User: The target is a VOC domain-containing protein.

Target sequence: MRNSADAFHIAVPANDLDAAARFYNRLLGCPIARRYADRVTFDFFGDQLVCHHSPDEPVAARPQLYPRHFGVTFRAPADFESLLRLVEVRKVPVFQEVRSRFQGTVEEHRTLVLIDPTGNLLEFKHYTDPRMMY

Starting minibinder sequence: GPSLKERILEVVLEAIKSFSEVMRGFAKARVRRIRGTEDPQEKKDKVLNLLDYVLDVIDAMKNPSEEDKRYAEKLRKMREELKKQ

A model of the two together, with the target as the first chain:
Amino acid sequence: MRNSADAFHIAVPANDLDAAARFYNRLLGCPIARRYADRVTFDFFGDQLVCHHSPDEPVAARPQLYPRHFGVTFRAPADFESLLRLVEVRKVPVFQEVRSRFQGTVEEHRTLVLIDPTGNLLEFKHYTDPRMMY
Amino acid sequence: GPSLKERILEVVLEAIKSFSEVMRGFAKARVRRIRGTEDPQEKKDKVLNLLDYVLDVIDAMKNPSEEDKRYAEKLRKMREELKKQ
């Protein structure tokens, strides 16, 4: 168990750090915490995301959502809707448009999948019933 | 008195009270980083980027209030004033 002030962290490859900064900071609005020659750290929805410069990292021609992705499960539907609208207005690259999963069950949730410039997939979710977040 | 940049930050902090928690949080984090920035040109660039973010969030609102619209108009004017400096 952790304190509410603790942050989850994840590191992902970025073949172009400037492109990563444009995607996470300029388009999505995530603050840049710090930047070095070999990595950029973002405040990613309150958690730590580190993009490590990986110039040889290939961009898959057909990225696969499974098994590897990351993102945020929003508790409040307004936060999911706000992100959806911002993505639309700023034309953020979308891998999978918003859709509903498991409609009519307790597991019902909405998903949106974005794709960053290196091909990392970001899945954002909102569960109709918050019991399904854990 | 407070600089134009600081006056902008104060108006931003009022305008974002209507934002969703996540979108408000992003703006607040940017305000904190701007206040910790010493280089004047870097600070100006960050303020302009923050203004673009806040205005895009208001433009993305499904049902903006009249107060949201008034803040957007005010912030657009302040953005143009800052660009002239």
């Amino acid at each position: 168990m952790r304190n509410s002030a603790d942050a989850f962290h994840i590191a992902v490859p970025a073949n172009d750090l400037d492109a990563a900064a444009r995607f996470y900071n300029r388009l999505l609005g995530c603050p840049i915490a710090r930047r070095y020659a070999d990595r950029v750290t973002f405040d990613f929805f309150g958690d730590q995301l580190v993009c490590h410069h990986s110039p040889d990292e290939p961009v898959a021609a057909r990225p696969q959502l499974y098994p590897r992705h990351f993102g945020v499960t929003f508790r409040a539907p307004a936060d999911f809707e706000s992100l959806l609208r911002l993505v639309e207005v700023r034309k953020v690259p979308v891998f999978q448009e918003v859709r509903s999963r498991f409609q009519g069950t307790v597991e019902e949730h909405r998903t949106l999948v974005l794709i960053d410039p290196t091909g990392n997939l970001l899945e954002f979710k909102h569960y109709t019933d918050p019991r399904m977040m854990y | 008195g407070p600089s134009l940049k600081e006056r902008i930050l104060e108006v931003v902090l009022e305008a974002i009270k209507s934002f969703s928690e996540v979108m408000r949080g992003f703006a607040k984090a940017r305000v904190r980083r701007i206040r910790g920035t010493e280089d004047p040109q870097e600070k100006k660039d960050k303020v302009l980027n923050l203004l673009d973010y806040v205005l895009d969030v208001i433009d993305a609102m499904k049902n903006p209030s009249e107060e949201d619209k008034r803040y957007a108009e005010k912030l657009r004017k302040m953005r143009e004033e800052l660009k002239k400096q």

Expert: The structures are computed, so every effect on binding described here is a prediction rather than a measurement.

User: What does Y53I, in the binder's third helix, do?

Expert: It gives a predicted loss, so the starting sequence remains the working design. The binder's Tyr53 rests against the target's Gly29, and with isoleucine there is no reliable model of the complex. A shorter, branched side chain may fail to cover the surface that glycine leaves open.

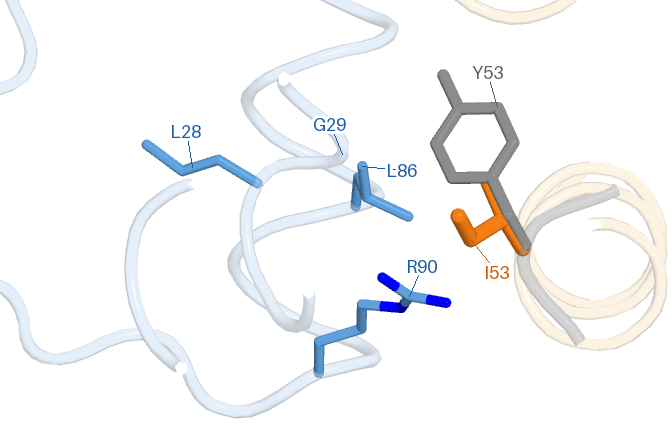
Y53I laid onto the earlier pose, with the old side chain gray, the new one orange, and target Leu28, Gly29, Leu86 and Arg90 blue. Throughout, dashed lines are the polar contacts of just the one model drawn; the description keeps to bonds found in a majority of the models.

User: And R30H, in the second helix?

Expert: This is a large predicted gain, and the variant becomes the working design. Arg30 hydrogen-bonds to the backbone of target Asn25 and touches Gly29; His30 instead bonds to the Gly29 backbone and lies against Pro31. The compact ring probably suits this target loop better. Among other shifts, binder Asn49 picks up a hydrogen bond to Asn25, while binder Phe26 leaves Pro31.

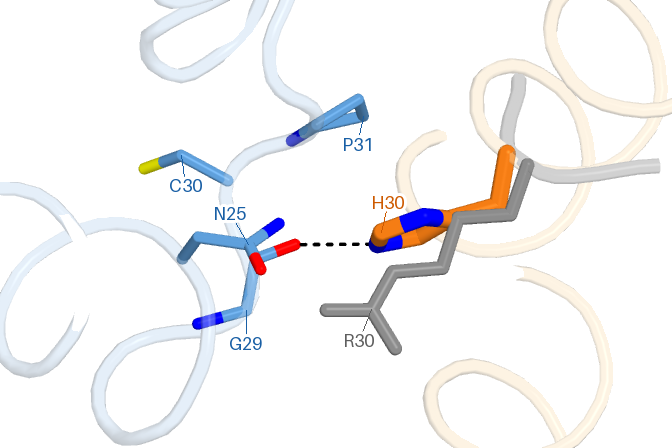
R30H with target Asn25, Gly29, Cys30 and Pro31.

User: What about S20A, in the loop before the second helix?

Expert: The variant is a much poorer predicted binder, with no dependable placement on the target. Ser20 sits against target Ala78 and Asp79 and hydrogen-bonds to Asp79 and Ser82. Alanine lacks only the hydroxyl, which suggests that those bonds anchor the binder's loop.

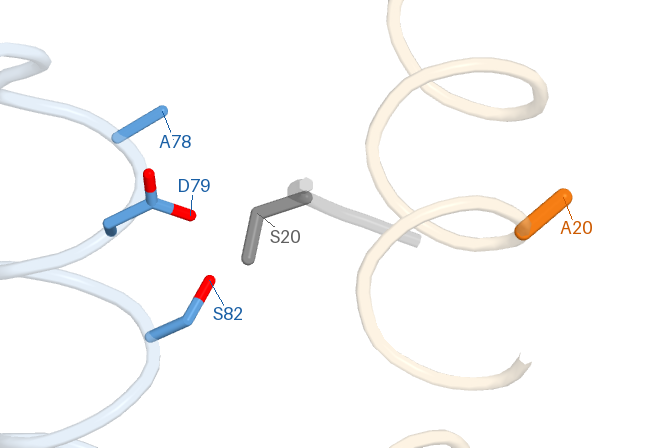
S20A overlaid on the earlier pose, beside target Ala78, Asp79 and Ser82.

User: How does S20Y compare with the working design?

Expert: It is computed to be strongly unfavorable, and the binding mode becomes uncertain. Tyrosine has a hydroxyl, but carries it at the end of a bulky ring, probably too far out to replace serine's bonds to target Asp79 and Ser82.

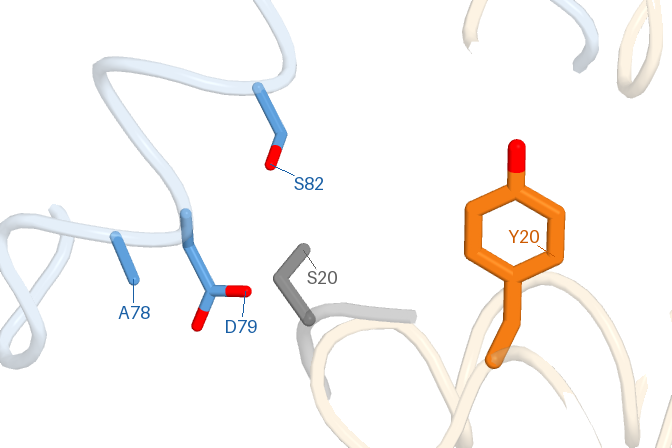
S20Y placed on the earlier pose, with target Ala78, Asp79 and Ser82.

User: What happens with D52Y, in the third helix?

Expert: A large predicted loss follows. Both aspartate and tyrosine only graze target Arg90. Elsewhere, binder Asn49 loses its hydrogen bond to target Asn25, and binder Met23 gains contact with target Leu86. These small shifts do not readily explain so large an effect.

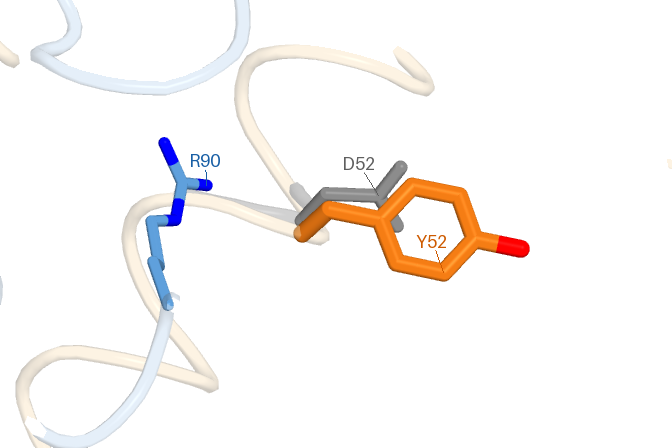
D52Y near target Arg90.

User: And F26Y, in the second helix?

Expert: That substitution is computed to be unfavorable. Phe26 nestles against target Gly29 and Phe45. Tyrosine keeps both, adds Cys30 and Pro31, and hydrogen-bonds to the Phe45 backbone. The new bond may not repay the cost of taking a hydroxyl out of water, though the contacts alone leave the reason open.

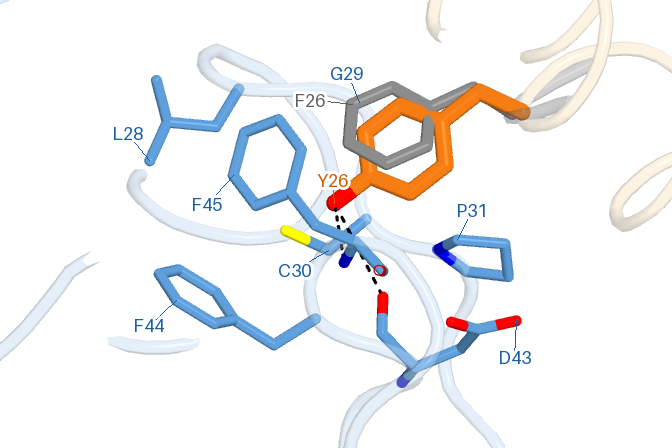
F26Y among target Leu28, Gly29, Cys30, Pro31, Asp43, Phe44 and Phe45.

User: What does V22E do, near the start of that helix?

Expert: It makes a far poorer predicted binder, without a trustworthy pose. Val22 fits against target Phe45, Phe74 and Asp79, and its backbone hydrogen-bonds to Asp79. Glutamate would put a negative charge beside aromatic rings and another carboxylate, a likely mismatch with both.

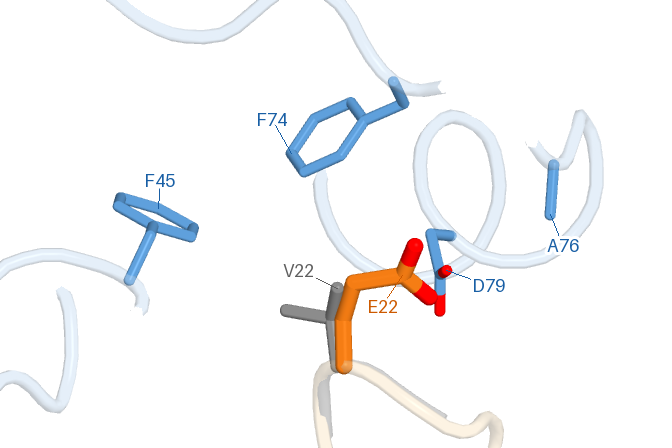
V22E superimposed on the earlier pose, with target Phe45, Phe74, Ala76 and Asp79.

User: And next door, M23R?

Expert: The predicted loss is large. Met23 lies along Ser82 and Leu83 on a target helix, whereas the arginine variant cannot be placed with confidence. This partly hydrophobic patch presumably accepts methionine's flexible, uncharged chain much more readily than a charged guanidinium group.

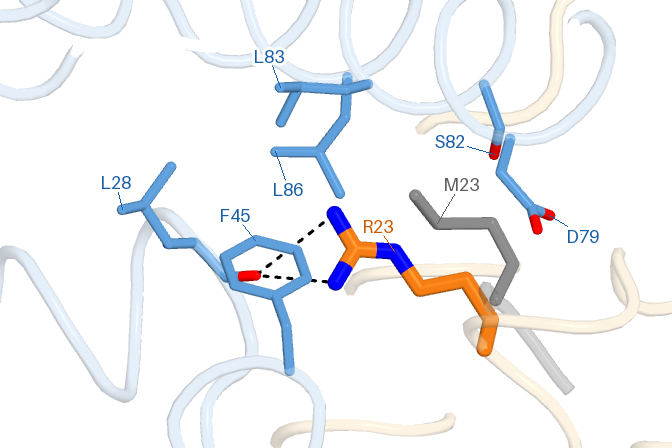
M23R with target Leu28, Phe45, Asp79, Ser82, Leu83 and Leu86.

User: How does D59K, late in the third helix, fare?

Expert: It is computed to be favorable and joins R30H in the working design. Asp59 has no consistent contact with the target, but Lys59 reaches the target's Val89. Lysine's long hydrocarbon stem probably offers the valine a nonpolar surface that aspartate cannot.

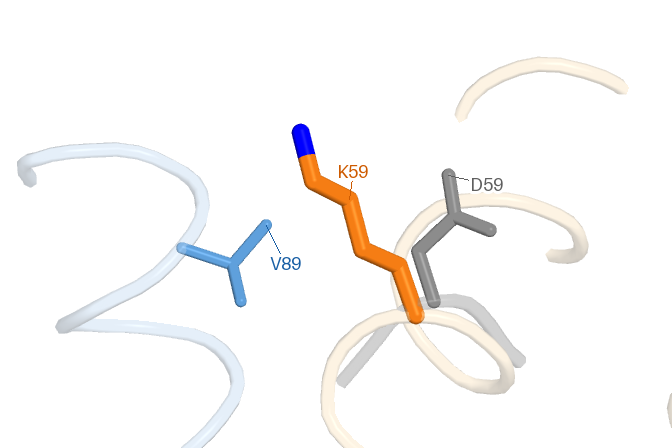
D59K beside target Val89.

User: Back in the loop, what about S20K?

Expert: This variant is a poorer predicted binder than the updated working design. Lys20 still touches target Ala78, but serine's hydrogen bonds to Asp79 and Ser82 are gone. No salt bridge with Asp79 replaces them, so an opposite charge nearby seems insufficient without the geometry to pair.

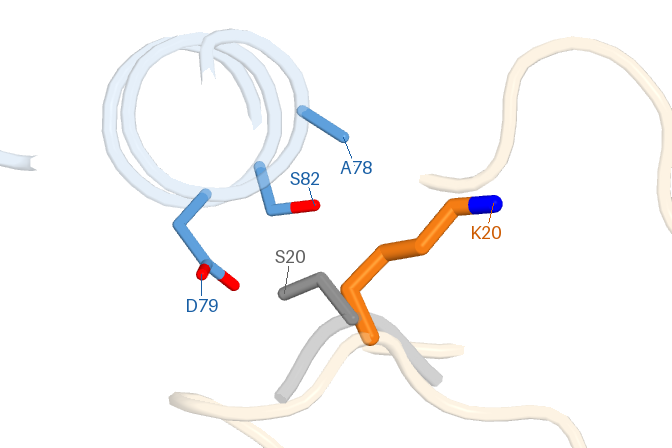
S20K with target Ala78, Asp79 and Ser82.

User: What comes of D52K?

Expert: The result is a predicted loss. Asp52 scarcely meets target Arg90, and lysine brings a positive charge close to that arginine. Repulsion is plausible, but uncharged tyrosine also loses here, so removing aspartate's negative charge may be the shared cause.

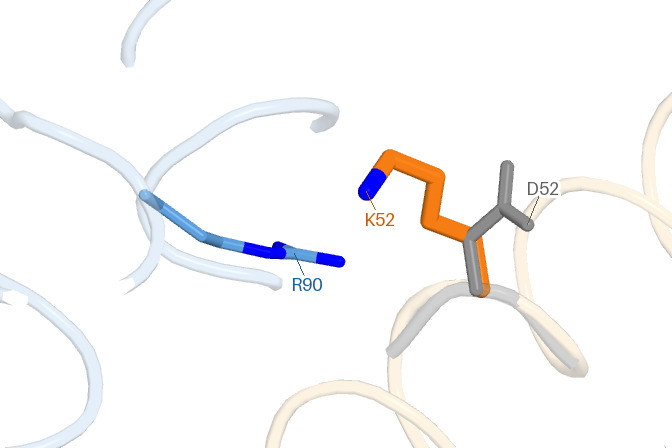
D52K next to target Arg90.

User: And H30W?

Expert: Tryptophan is computed to be unfavorable, so His30 stays. The larger ring keeps the hydrogen bond to the target's Gly29 backbone and the contact with Pro31, and also reaches Asn25. Meanwhile binder Asn49 loses its bond to Asn25. That bond is also absent with Arg30, hinting that long side chains here compete with Asn49 for the same target residue.

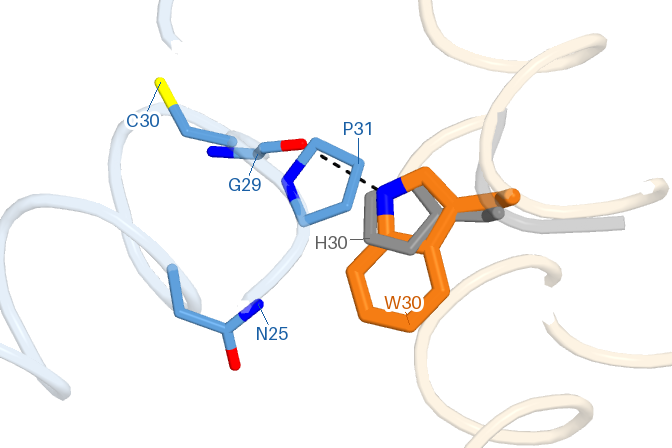
H30W with target Asn25, Gly29, Cys30 and Pro31.

User: What does F26W do?

Expert: Predicted binding is essentially unchanged, and the working design keeps Phe26. Beyond target Gly29 and Phe45, tryptophan touches Leu28, Cys30 and Pro31 and hydrogen-bonds to the Asp43 backbone. Binder Val57 gains contact with target Leu86, while binder Tyr53 loses target Arg90. The site appears to have room for a larger ring, but the added contacts bring no net benefit.

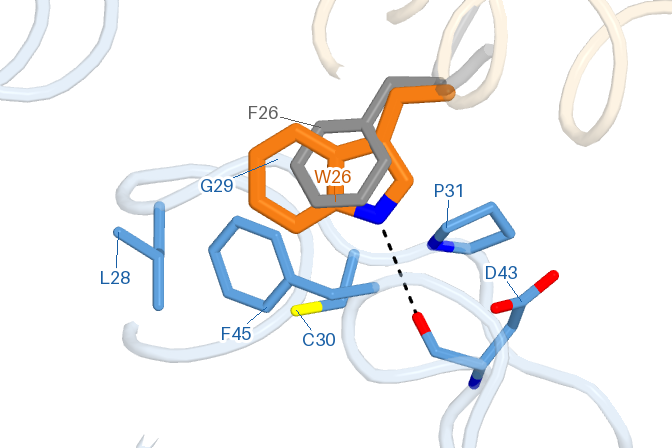
F26W among target Leu28, Gly29, Cys30, Pro31, Asp43 and Phe45.

User: How about D56K, in the third helix?

Expert: It brings a large predicted loss. Asp56 leans on target Val89 and Arg90 and forms a salt bridge with the arginine. With lysine, no convincing complex emerges, probably because reversing the charge turns that attraction into repulsion.

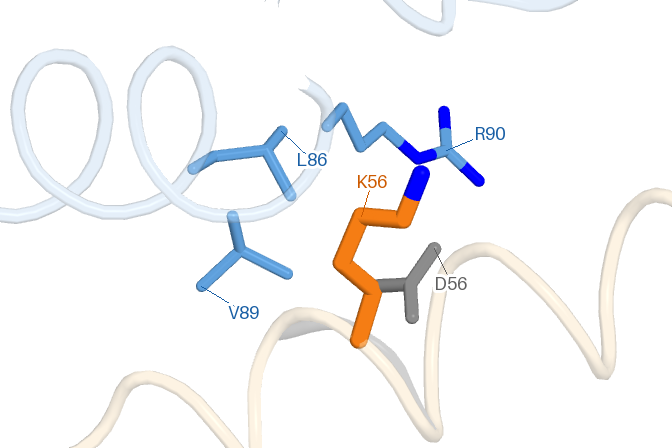
D56K laid over the earlier pose, with target Leu86, Val89 and Arg90.

User: And N49D, earlier in the same helix?

Expert: The variant is a poorer predicted binder. Asn49 hydrogen-bonds to target Asn25 and rests against Arg26. Aspartate trades these for a salt bridge with Arg26, and binder Tyr53 loses contact with target Leu86. Asparagine's amide can donate a hydrogen bond, which may be worth more here than a charge pair.

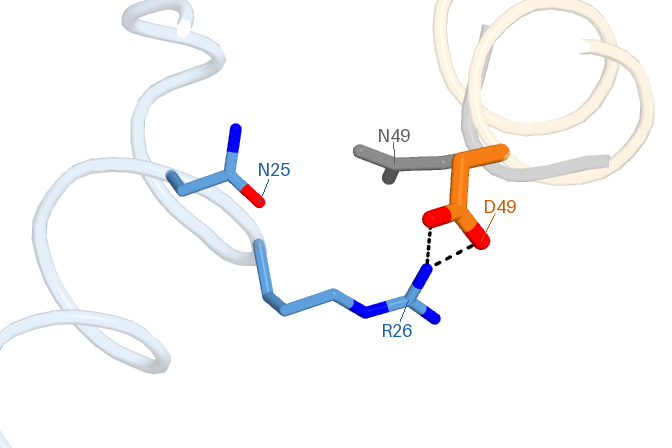
N49D with target Asn25 and Arg26.

User: What about D45L, a turn before that?

Expert: It is computed to be about neutral and is not carried forward. Asp45 only brushes target Arg26, and leucine makes no lasting contact, which fits a position at the fringe of the interface.

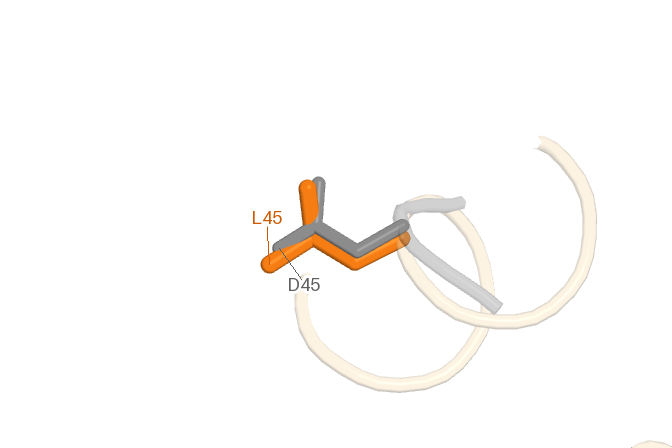
D45L, with no target residue near enough to draw.

User: What is the effect of S20L?

Expert: Leucine is computed to be highly unfavorable, leaving the binder's placement unresolved. Its side chain cannot hydrogen-bond to target Asp79 or Ser82. Together with alanine, tyrosine and lysine, it suggests that this position needs a small side chain with a hydroxyl close to the backbone.

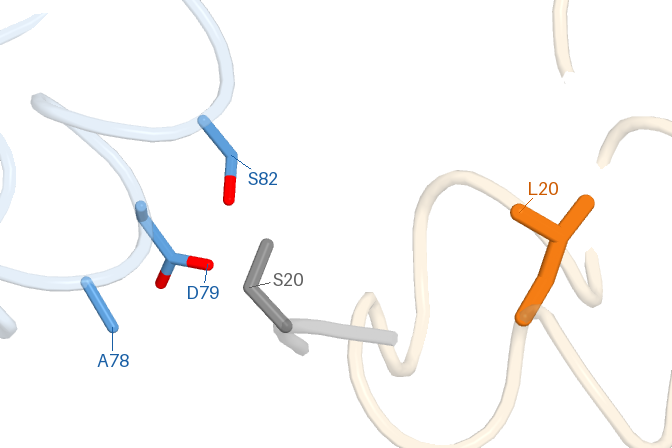
S20L set onto the earlier pose, beside target Ala78, Asp79 and Ser82.

User: And Y53F?

Expert: This gives a better predicted binder, which becomes the working design. Phenylalanine touches target Gly29, Leu86 and Arg90 just as tyrosine does, so the contacts do not explain the gain. Given the loss with isoleucine, the ring seems to be the useful part, while the hydroxyl may be costly to bury.

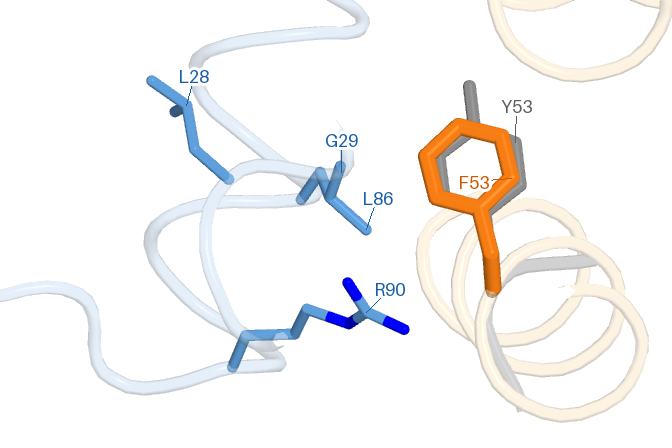
Y53F with target Leu28, Gly29, Leu86 and Arg90.

User: How does V22A fare?

Expert: It produces a predicted loss, so Val22 stays. Alanine preserves the backbone hydrogen bond and contact with target Asp79, but no longer reaches Phe45 or Phe74. Valine's branched side chain apparently matters for filling the space against those rings.

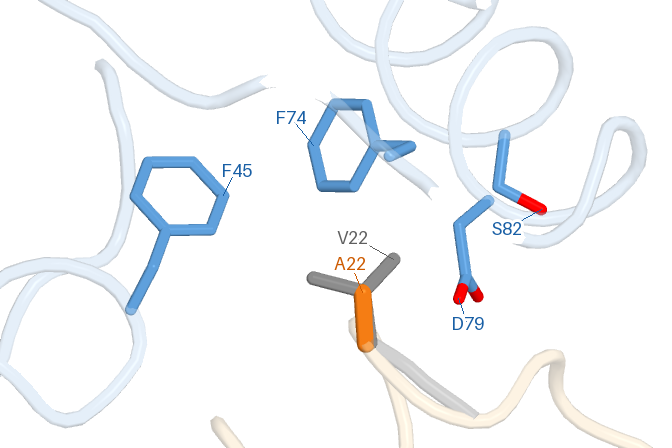
V22A with target Phe45, Phe74, Asp79 and Ser82.

User: Which design is best overall?

Expert: The one carrying R30H, Y53F and D59K. It is a far better predicted binder than the start, and its interface is modeled with confidence.

Final sequence: GPSLKERILEVVLEAIKSFSEVMRGFAKAHVRRIRGTEDPQEKKDKVLNLLDFVLDVIKAMKNPSEEDKRYAEKLRKMREELKKQ

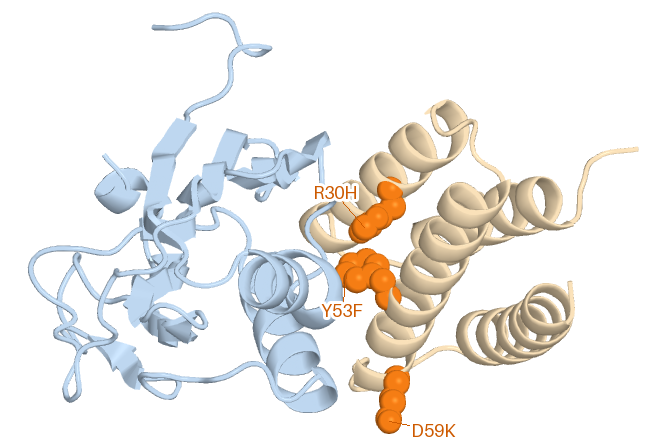
The whole final complex, with the target pale blue, the binder pale orange, and the substituted His30, Phe53 and Lys59 side chains as orange spheres.

User: What does this target want from a binder?

Expert: The predictions favor a small polar anchor beside a hydrophobic patch. On the binder, Ser20 hydrogen-bonds to target Asp79 and Ser82, Val22 meets target Phe45 and Phe74, and Met23 lies along target Ser82, Leu83 and Leu86. Around the target's Gly29 loop they favor rings: phenylalanine at binder positions 26 and 53, with tryptophan tolerated at 26, and a compact, hydrogen-bonding histidine at 30.

Along the binder's third helix, they favor a neutral amide at 49 for target Asn25, aspartate at 56 for target Arg90, and lysine at 59 to reach target Val89. Binder Asp52 is also worth keeping despite its slight contact.

They disfavor replacing Ser20, shrinking Val22, putting charge at 22 or 23, adding ring hydroxyls at 26 or 53, giving up the ring at 53, enlarging His30, and placing lysine at 52 or 56 near the target's Arg90.